Researcher: The site on this plasmid stabilization system protein from Bacteroidia combines greasy helical surface, charged side chains and a strand with exposed backbone. How can a nanobody cover the greasy parts while satisfying the polar ones?

The target sequence: MEDYKISWTSRAVKDLRKIYNFYTEQIGEDKAFEIIQSLVNQVDILSDSKFVEIGAVDEQFSHLKRTYKKLIEHNIKITYRTSDNSNTVYINRVFDTRQNPNKNK

The starting nanobody: QVQLQESGGGLVQSGGSLRLSCAASRNIDGFLFMGWYRQAPGNQRELVASIFFSKSPYYVDSVKGRFTISRDIAENTVYLQMNSLNPEDTAVYYCKGYILEDDTLNSYWGKGTQVTVSS

Co-folded model of the target and the binder:
Amino acid sequence: MEDYKISWTSRAVKDLRKIYNFYTEQIGEDKAFEIIQSLVNQVDILSDSKFVEIGAVDEQFSHLKRTYKKLIEHNIKITYRTSDNSNTVYINRVFDTRQNPNKNK
Amino acid sequence: QVQLQESGGGLVQSGGSLRLSCAASRNIDGFLFMGWYRQAPGNQRELVASIFFSKSPYYVDSVKGRFTISRDIAENTVYLQMNSLNPEDTAVYYCKGYILEDDTLNSYWGKGTQVTVSS
């Protein structure tokens, strides 16, 4: 079994912080942590090479040289790509799909 | 560079207990997330328990009340106390952590420790 390293880009970390702050204000800190933990757990499935390809191709990124994939959890989209050279899954963006999908770019 | 090393696995009878340890290779006061996962043959790796920041631990339903995650910052070690074990708990148990490095958040996995529960 092969394990991919998960690396959340600096932009994805900022996205996570925005989501945490938003949900802390809306439903409280404890519930916001539950949401963040659920997102992290979903992303962790991508560490297993058998499951790294389960995401759908993200058409909003189709104009770029790299192919990006997406996962959706709690109405939150997580876009990612894999690099076999570094054995790493890069988490690119985290965005609440109910707000403004055009900001995913 | 962070390395995680699990220990404490083994063979135990149903109803028994084990304590798993996950030692980190350097002082890691700032781990944002530490967790235990398990994988039975043919299945995907699944979360068992986690500590996220300094919030209350999270447990999946199948282990609530039986398993306890804790950490000892002075020893750079995370523990999983497993009580009332049953054969369905048989799996390789992995430790995982996330560390913020140069504004990126990076995961690290241990190599795993086998837990086998006989009936």

Modeller: We can compare substitutions in the nanobody, numbering each chain sequentially rather than by an antibody scheme. All structures and outcomes here are computed predictions, and real binding may differ.

Researcher: What comes of Phe53 to Val, Asp103 to His and Ser107 to Phe?

Modeller: The combination is predicted to be severely damaging, with no reliable placement on the target. Originally, Phe53 has no stable contact and Asp103 only grazes the target, but Ser107 in CDR3 pairs its backbone with target Ile6. A bulky ring might disturb that pairing.

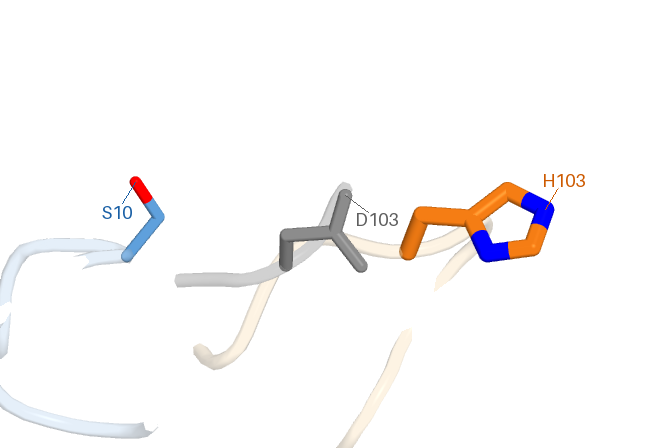
Asp103 to His, overlaid on the earlier pose near target Ser10, with the old side chain gray, the new one orange and target residues blue. In every panel, a dashed line is a polar contact in that particular model; some don't hold up in repeat predictions, and the text doesn't count them.

Researcher: And Ser50 to Thr, Tyr58 to Ser and Tyr98 to Phe?

Modeller: Severe damage is predicted, and the binding mode becomes uncertain. Ser50 and Tyr58 in CDR2 normally meet target Gln37. Tyr98 in CDR3 lies against target Ile6, Trp8 and Val40 and hydrogen-bonds to Asp44. Phe keeps the ring but lacks the hydroxyl, one possible cost.

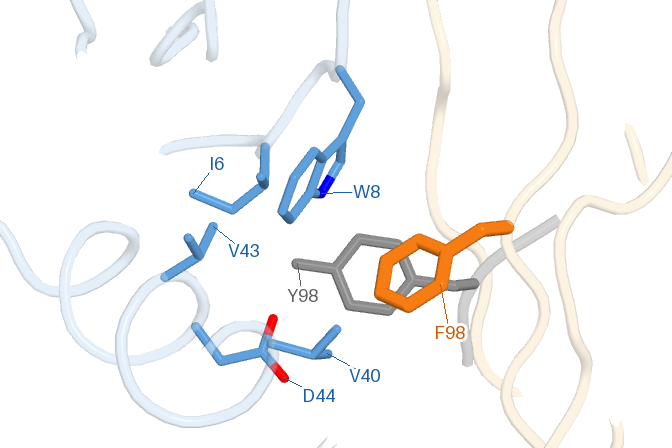
Tyr98 to Phe, with target Ile6, Trp8, Val40 and Asp44.

Researcher: How about Tyr58 to Gln, Thr104 to Tyr and Ser107 to Tyr?

Modeller: This design is predicted to be heavily damaging, and no dependable complex emerges. It removes the ring beside target Gln37 and puts large rings where small residues meet target Thr9 and Ile6, perhaps crowding the strand.

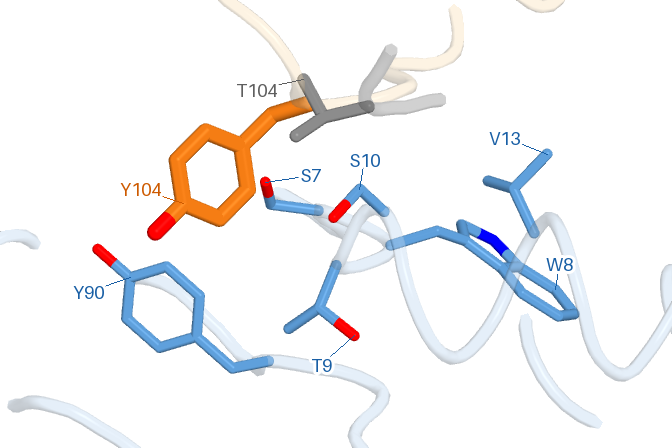
Thr104 to Tyr, with target Ser7, Trp8, Thr9 and Ser10.

Researcher: What about Phe53 to Gln, Asp103 to Arg and Tyr108 to Thr?

Modeller: The predicted effect is very damaging, leaving the pose unresolved. The old contacts don't explain it: Asp103 and Tyr108 only skim the target, and Phe53 has no lasting partner.

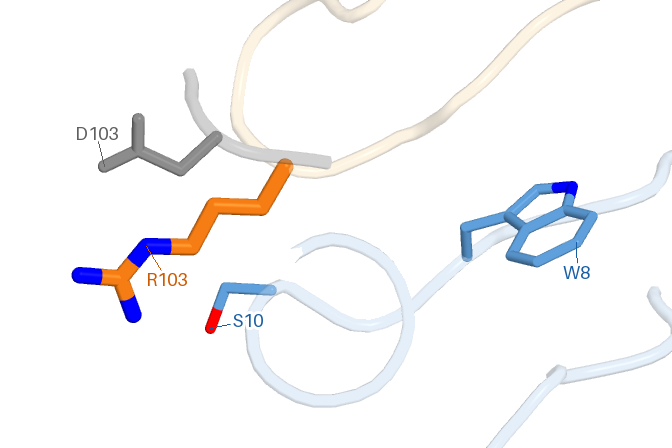
Asp103 to Arg, with target Trp8 and Ser10.

Researcher: Suppose we take Lys55 to Tyr, Thr104 to Val and Ser107 to Glu?

Modeller: That is predicted to be severely damaging, with no trustworthy pose. Lys55 in CDR2 starts out against target Phe33, salt-bridged to Glu29. The other substitutions remove hydroxyls and add a charge beside the target strand. Their separate effects are unknown.

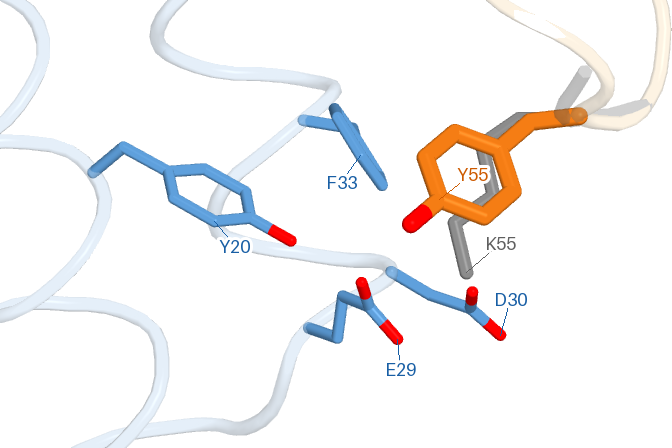
Lys55 to Tyr, overlaid on the earlier pose, with target Tyr20, Glu29 and Phe33.

Researcher: What happens with Lys96 to Asn, Tyr98 to Val and Ser107 to Leu?

Modeller: Together they are predicted to be highly damaging, and the nanobody finds no clear position. Asn cannot reproduce the salt bridge from Lys96 to target Asp44, nor Val the hydrogen bond from Tyr98. That carboxylate plausibly loses these partners while Leu adds bulk beside target Ile6.

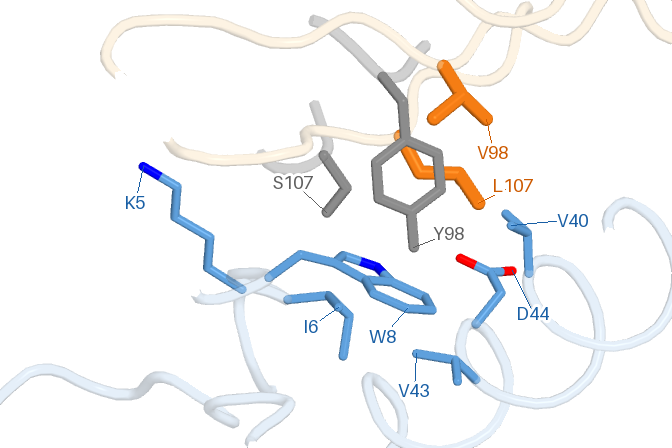
Tyr98 to Val and Ser107 to Leu, with target Ile6, Trp8, Val40 and Asp44.

Researcher: And Ser50 to Asn, Phe52 to Ile and Tyr98 to Glu?

Modeller: The prediction is severely damaging, without a credible complex. Phe52 in CDR2 normally covers target Phe33, Ile36 and Val40, which Ile may fit less well. Glu98 would bring negative charge toward target Asp44, and Asn50 alters the hydrogen-bond partner of target Gln37.

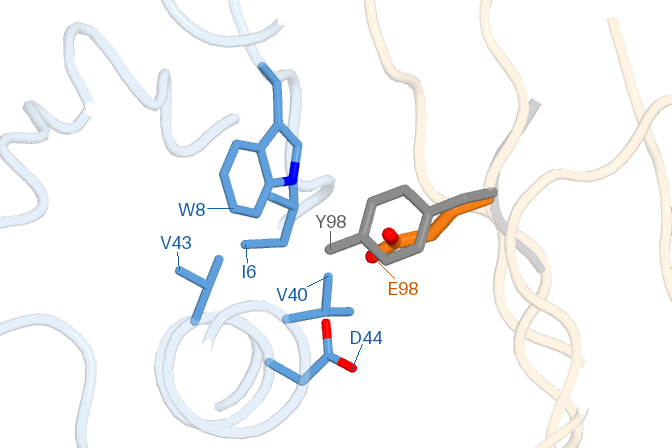
Tyr98 to Glu, overlaid on the earlier pose, with target Trp8, Val40 and Asp44.

Researcher: How do Phe53 to Glu, Lys96 to Asn and Tyr98 to Trp fare?

Modeller: They are predicted to be deeply damaging, and the docking is uncertain. Position 53 has no stable contact to lose, but target Asp44 is denied its lysine. Trp, though aromatic, probably cannot place a donor where the tyrosine hydroxyl sits.

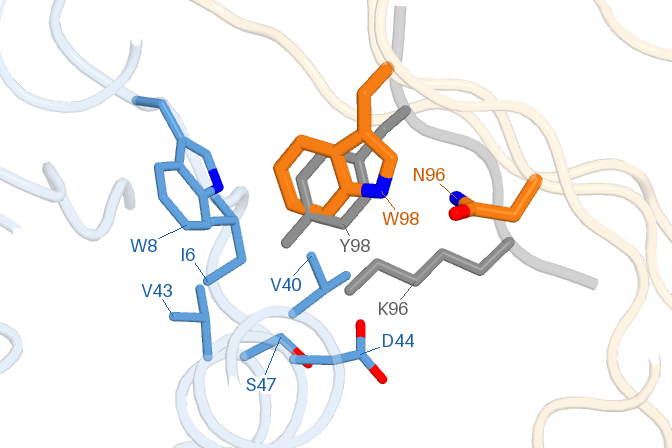
Tyr98 to Trp and Lys96 to Asn, with target Trp8, Val40 and Asp44.

Researcher: What of Lys55 to Met, Asn106 to Ile and Ser107 to Tyr?

Modeller: Heavy damage is predicted, with no settled pose. Met lacks the charge that pairs with target Glu29, though that need not be the cause. Ile cannot supply the side-chain hydrogen bonding Asn106 offers target Ser7, and Tyr107 may crowd the strand.

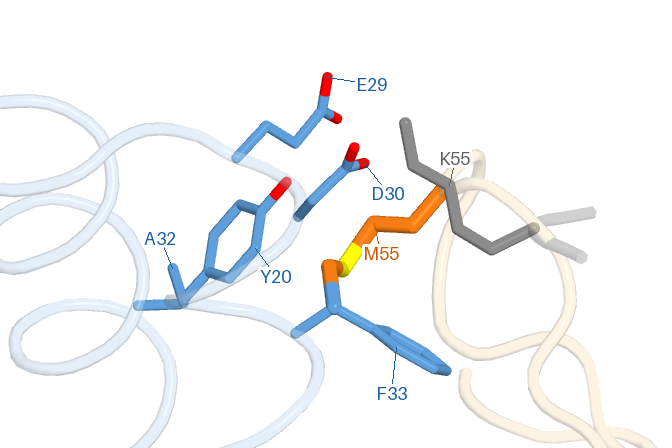
Lys55 to Met, with target Tyr20, Glu29 and Phe33.

Researcher: And nanobody Phe33 to Ser, Phe53 to Val and Lys96 to Arg?

Modeller: This set is predicted to be very damaging, yielding no reliable arrangement. Ser in CDR1 offers little to cover target Val40, where the ring rests. Arg keeps the charge facing target Asp44 but changes its geometry. The starting design remains the running best.

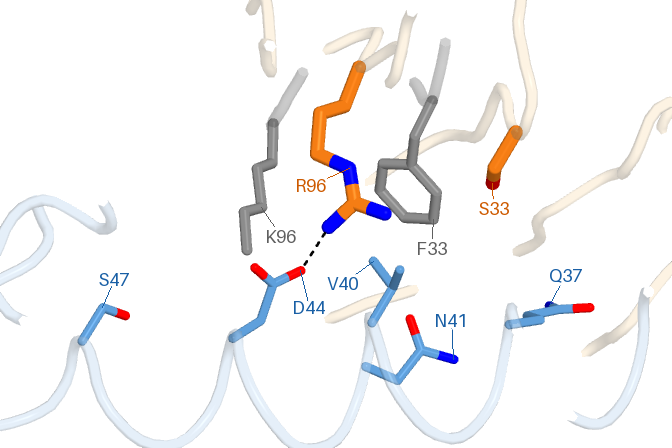
Lys96 to Arg and nanobody Phe33 to Ser, with target Gln37, Val40 and Asp44.

Researcher: What about Leu32 to Phe, Ser54 to Thr and Lys55 to Gly?

Modeller: These are predicted to be advantageous, and all enter the running best. Positions 32 and 54 previously lack stable contacts; now Phe32 reaches target Leu16 and Thr54 rests on target Tyr20. Phe52 also gains target Tyr20, and Tyr58 gains target Phe33. Gly55 gives up the salt bridge to target Glu29, so that bridge is dispensable here. Broader nonpolar coverage may outweigh it.

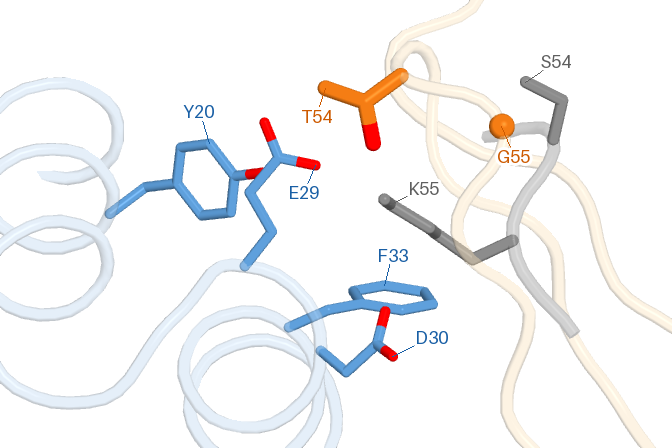
Lys55 to Gly and Ser54 to Thr, with target Tyr20, Glu29 and Phe33.

Researcher: From there, what of nanobody Phe33 to Leu, Ser56 to Ala and Leu105 to Met?

Modeller: The predicted result is advantageous, making this the running best. Leu33 still covers target Phe33 and Val40, and Met105 keeps both packing and backbone pairing with target Trp8. Ala56 drops a hydrogen bond to target Asp30, and framework Tyr37 loses one to target Asp44. Tyr98 trades target Ile6 and Trp8 for closer contact with Asp44. These contacts don't readily explain the gain.

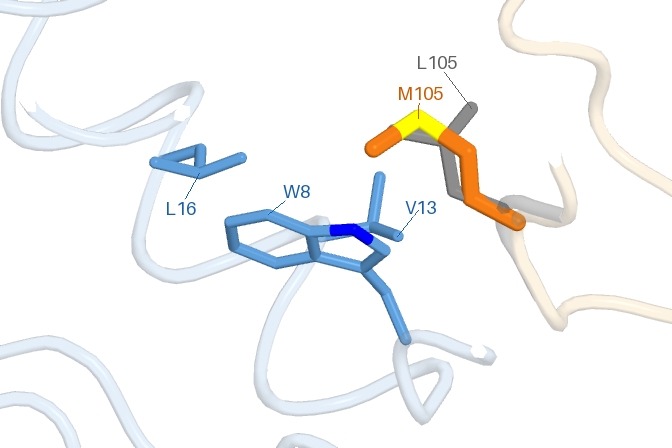
Leu105 to Met, with target Trp8, Val13 and Leu16.

Researcher: How about Leu33 to Lys, Phe52 to Tyr and Asp103 to Phe?

Modeller: They are predicted to be severely damaging, and the pose becomes unreliable. Lys33 and Tyr52 would bring a charge and a hydroxyl to the greasy surface around target Phe33, where burying them is probably costly. Phe103 replaces a residue whose backbone now bonds to target Ser10.

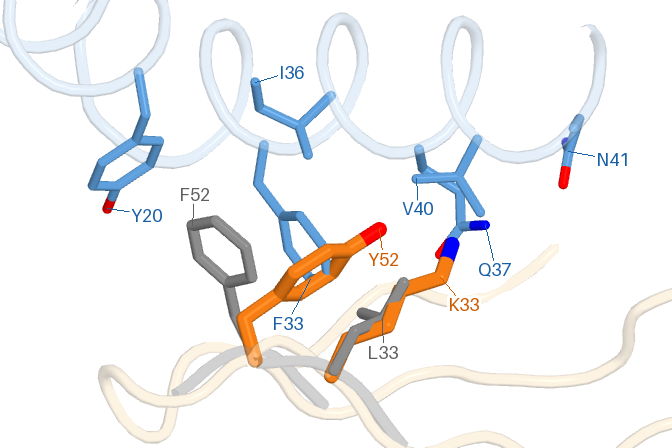
Phe52 to Tyr and Leu33 to Lys, overlaid on the earlier pose, with target Tyr20, Phe33, Ile36 and Val40.

Researcher: And Leu33 to Gly, Phe52 to Trp and Leu100 to Ser?

Modeller: This is predicted to be damaging. Gly33 abandons target Phe33 and Val40, and Ser100 lets go of target Val13. Trp52 keeps target Phe33 and Ile36 but exchanges Tyr20 for Gln37. Although Phe53 moves onto target Tyr20 and Phe33, that apparently fails to replace the missing leucines.

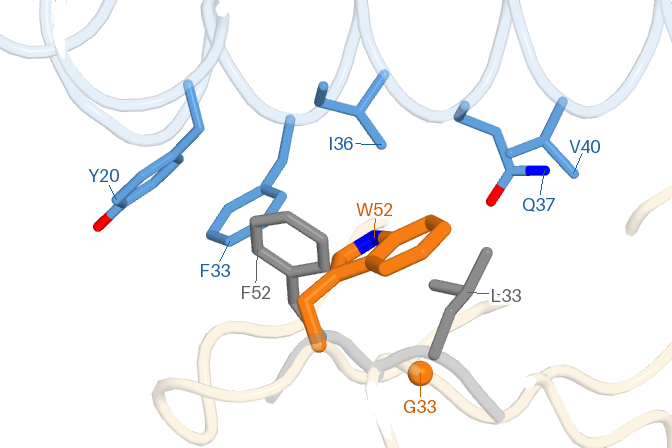
Phe52 to Trp and Leu33 to Gly, with target Tyr20, Phe33, Ile36 and Val40.

Researcher: What follows from Phe52 to Gly, Phe53 to Ser and Met105 to Val?

Modeller: A strongly damaging effect is predicted, and the nanobody shifts. Gly52 merely brushes target Phe33, whereas the ring spans Tyr20, Phe33 and Ile36. Ser53 contributes little. Val105 still touches target Trp8 but loses the backbone hydrogen bond, so both helix and strand seem less securely held.

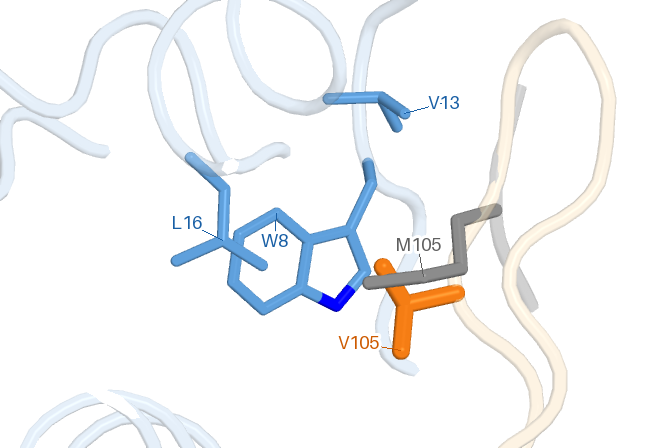
Met105 to Val, with target Trp8, Val13 and Leu16.

Researcher: What about Phe32 to Ile, Phe52 to Arg and Met105 to Gln?

Modeller: These are predicted to be severely damaging, with no convincing complex. The rings being replaced cover target Leu16, Tyr20, Phe33 and Ile36, and Met105 lies against target Trp8. Charged Arg and polar Gln probably suit such surfaces poorly.

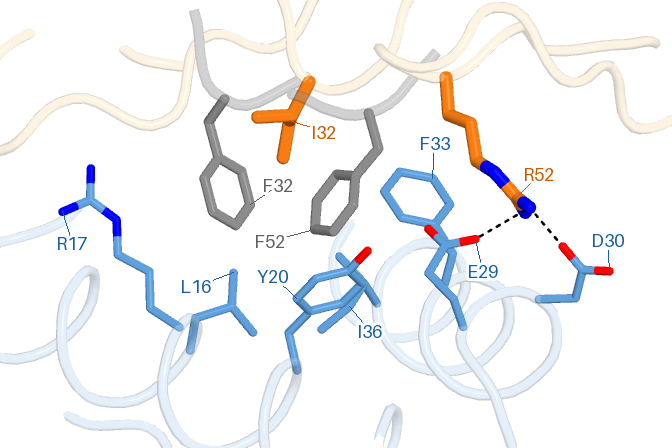
Phe52 to Arg and Phe32 to Ile, with target Leu16, Tyr20, Phe33 and Ile36.

Researcher: And Leu33 to Thr, Phe53 to Ser and Ser107 to Ile?

Modeller: The design is predicted to be damaging, and its pose moves. Thr33 loses target Val40, perhaps being too short and polar, while Phe52 slips off target Tyr20 and Ile36. Positions 53 and 107 touch only lightly before and after. Phe32 finds target Tyr20 and Phe33, apparently without compensating.

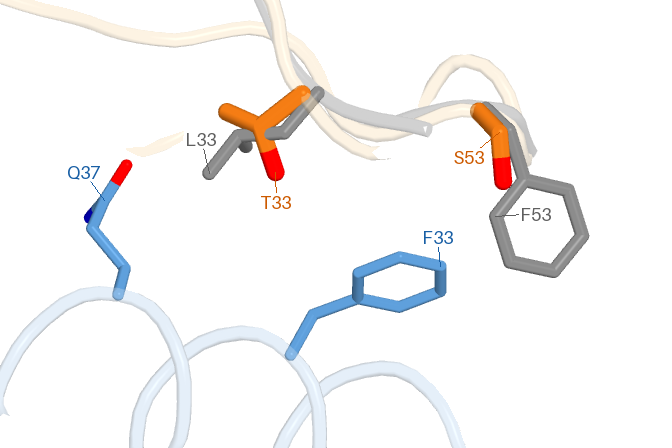
Leu33 to Thr and Phe53 to Ser, with the old binder overlaid on the new pose, near target Phe33 and Gln37.

Researcher: How do Tyr58 to Arg, Leu100 to Asp and Thr104 to Asn fare?

Modeller: The predicted outcome is damaging. Arg58 forms salt bridges with target Asp30 and Glu34, Asp100 pairs with target Arg17, and Asn104 hydrogen-bonds to target Ser7. However, position 58 leaves target Gln37, position 100 leaves Val13, and Leu33 loses target Val40. Water competes for exposed charges, so the new pairs may not repay the lost packing.

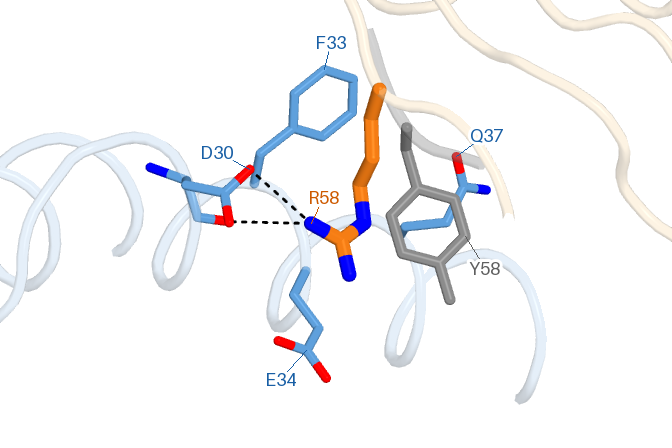
Tyr58 to Arg, with target Asp30, Phe33, Glu34 and Gln37.

Researcher: What about Phe53 to Tyr, Pro57 to Thr and Asp103 to Gly?

Modeller: This combination is predicted to be advantageous and is kept. Phe53 only grazes target Arg17, whereas Tyr53 hydrogen-bonds to it. Thr54 gains a hydrogen bond to target Tyr20, and Phe32 moves from target Leu16 to Val13. Thr57, like the proline, has little contact, and Gly103 gives up the backbone bond to target Ser10. The added hydrogen bonds may help, though no substitution is isolated.

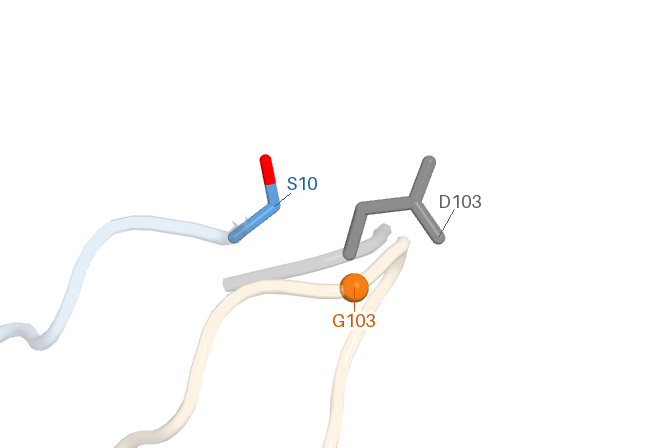
Asp103 to Gly, with target Ser10.

Researcher: Which design is best overall?

Modeller: That last one, predicted to be far better than the start, with a confidently modelled interface.

Its sequence: QVQLQESGGGLVQSGGSLRLSCAASRNIDGFFLMGWYRQAPGNQRELVASIFYTGATYYVDSVKGRFTISRDIAENTVYLQMNSLNPEDTAVYYCKGYILEDGTMNSYWGKGTQVTVSS

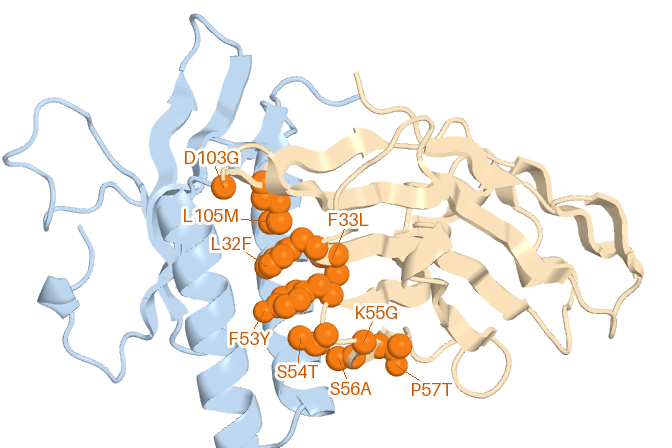
The final complex, with the target pale blue, the binder pale orange and side chains that differ from the start as orange spheres.

Researcher: What does this target want from a binder?

Modeller: The predictions favor nonpolar coverage of its helices: Phe52 over target Tyr20, Phe33 and Ile36, Leu33 over target Phe33 and Val40, and Phe32 and Leu100 on target Val13. Around these, they favor hydroxyl-bearing residues: Ser50 and Tyr58 at target Gln37, Tyr53 at Arg17 and Thr54 at Tyr20. Lys96 and Tyr98 together serve target Asp44. Along the strand, Met105 pairs its backbone with target Trp8 and Asn106 bonds to target Ser7.

Because substitutions come in groups, individual preferences remain inferences. The predictions argue against replacing Phe52, Lys96 or Tyr98, putting tiny or polar residues at 33, enlarging Ser107, or trading nonpolar packing for exposed salt bridges.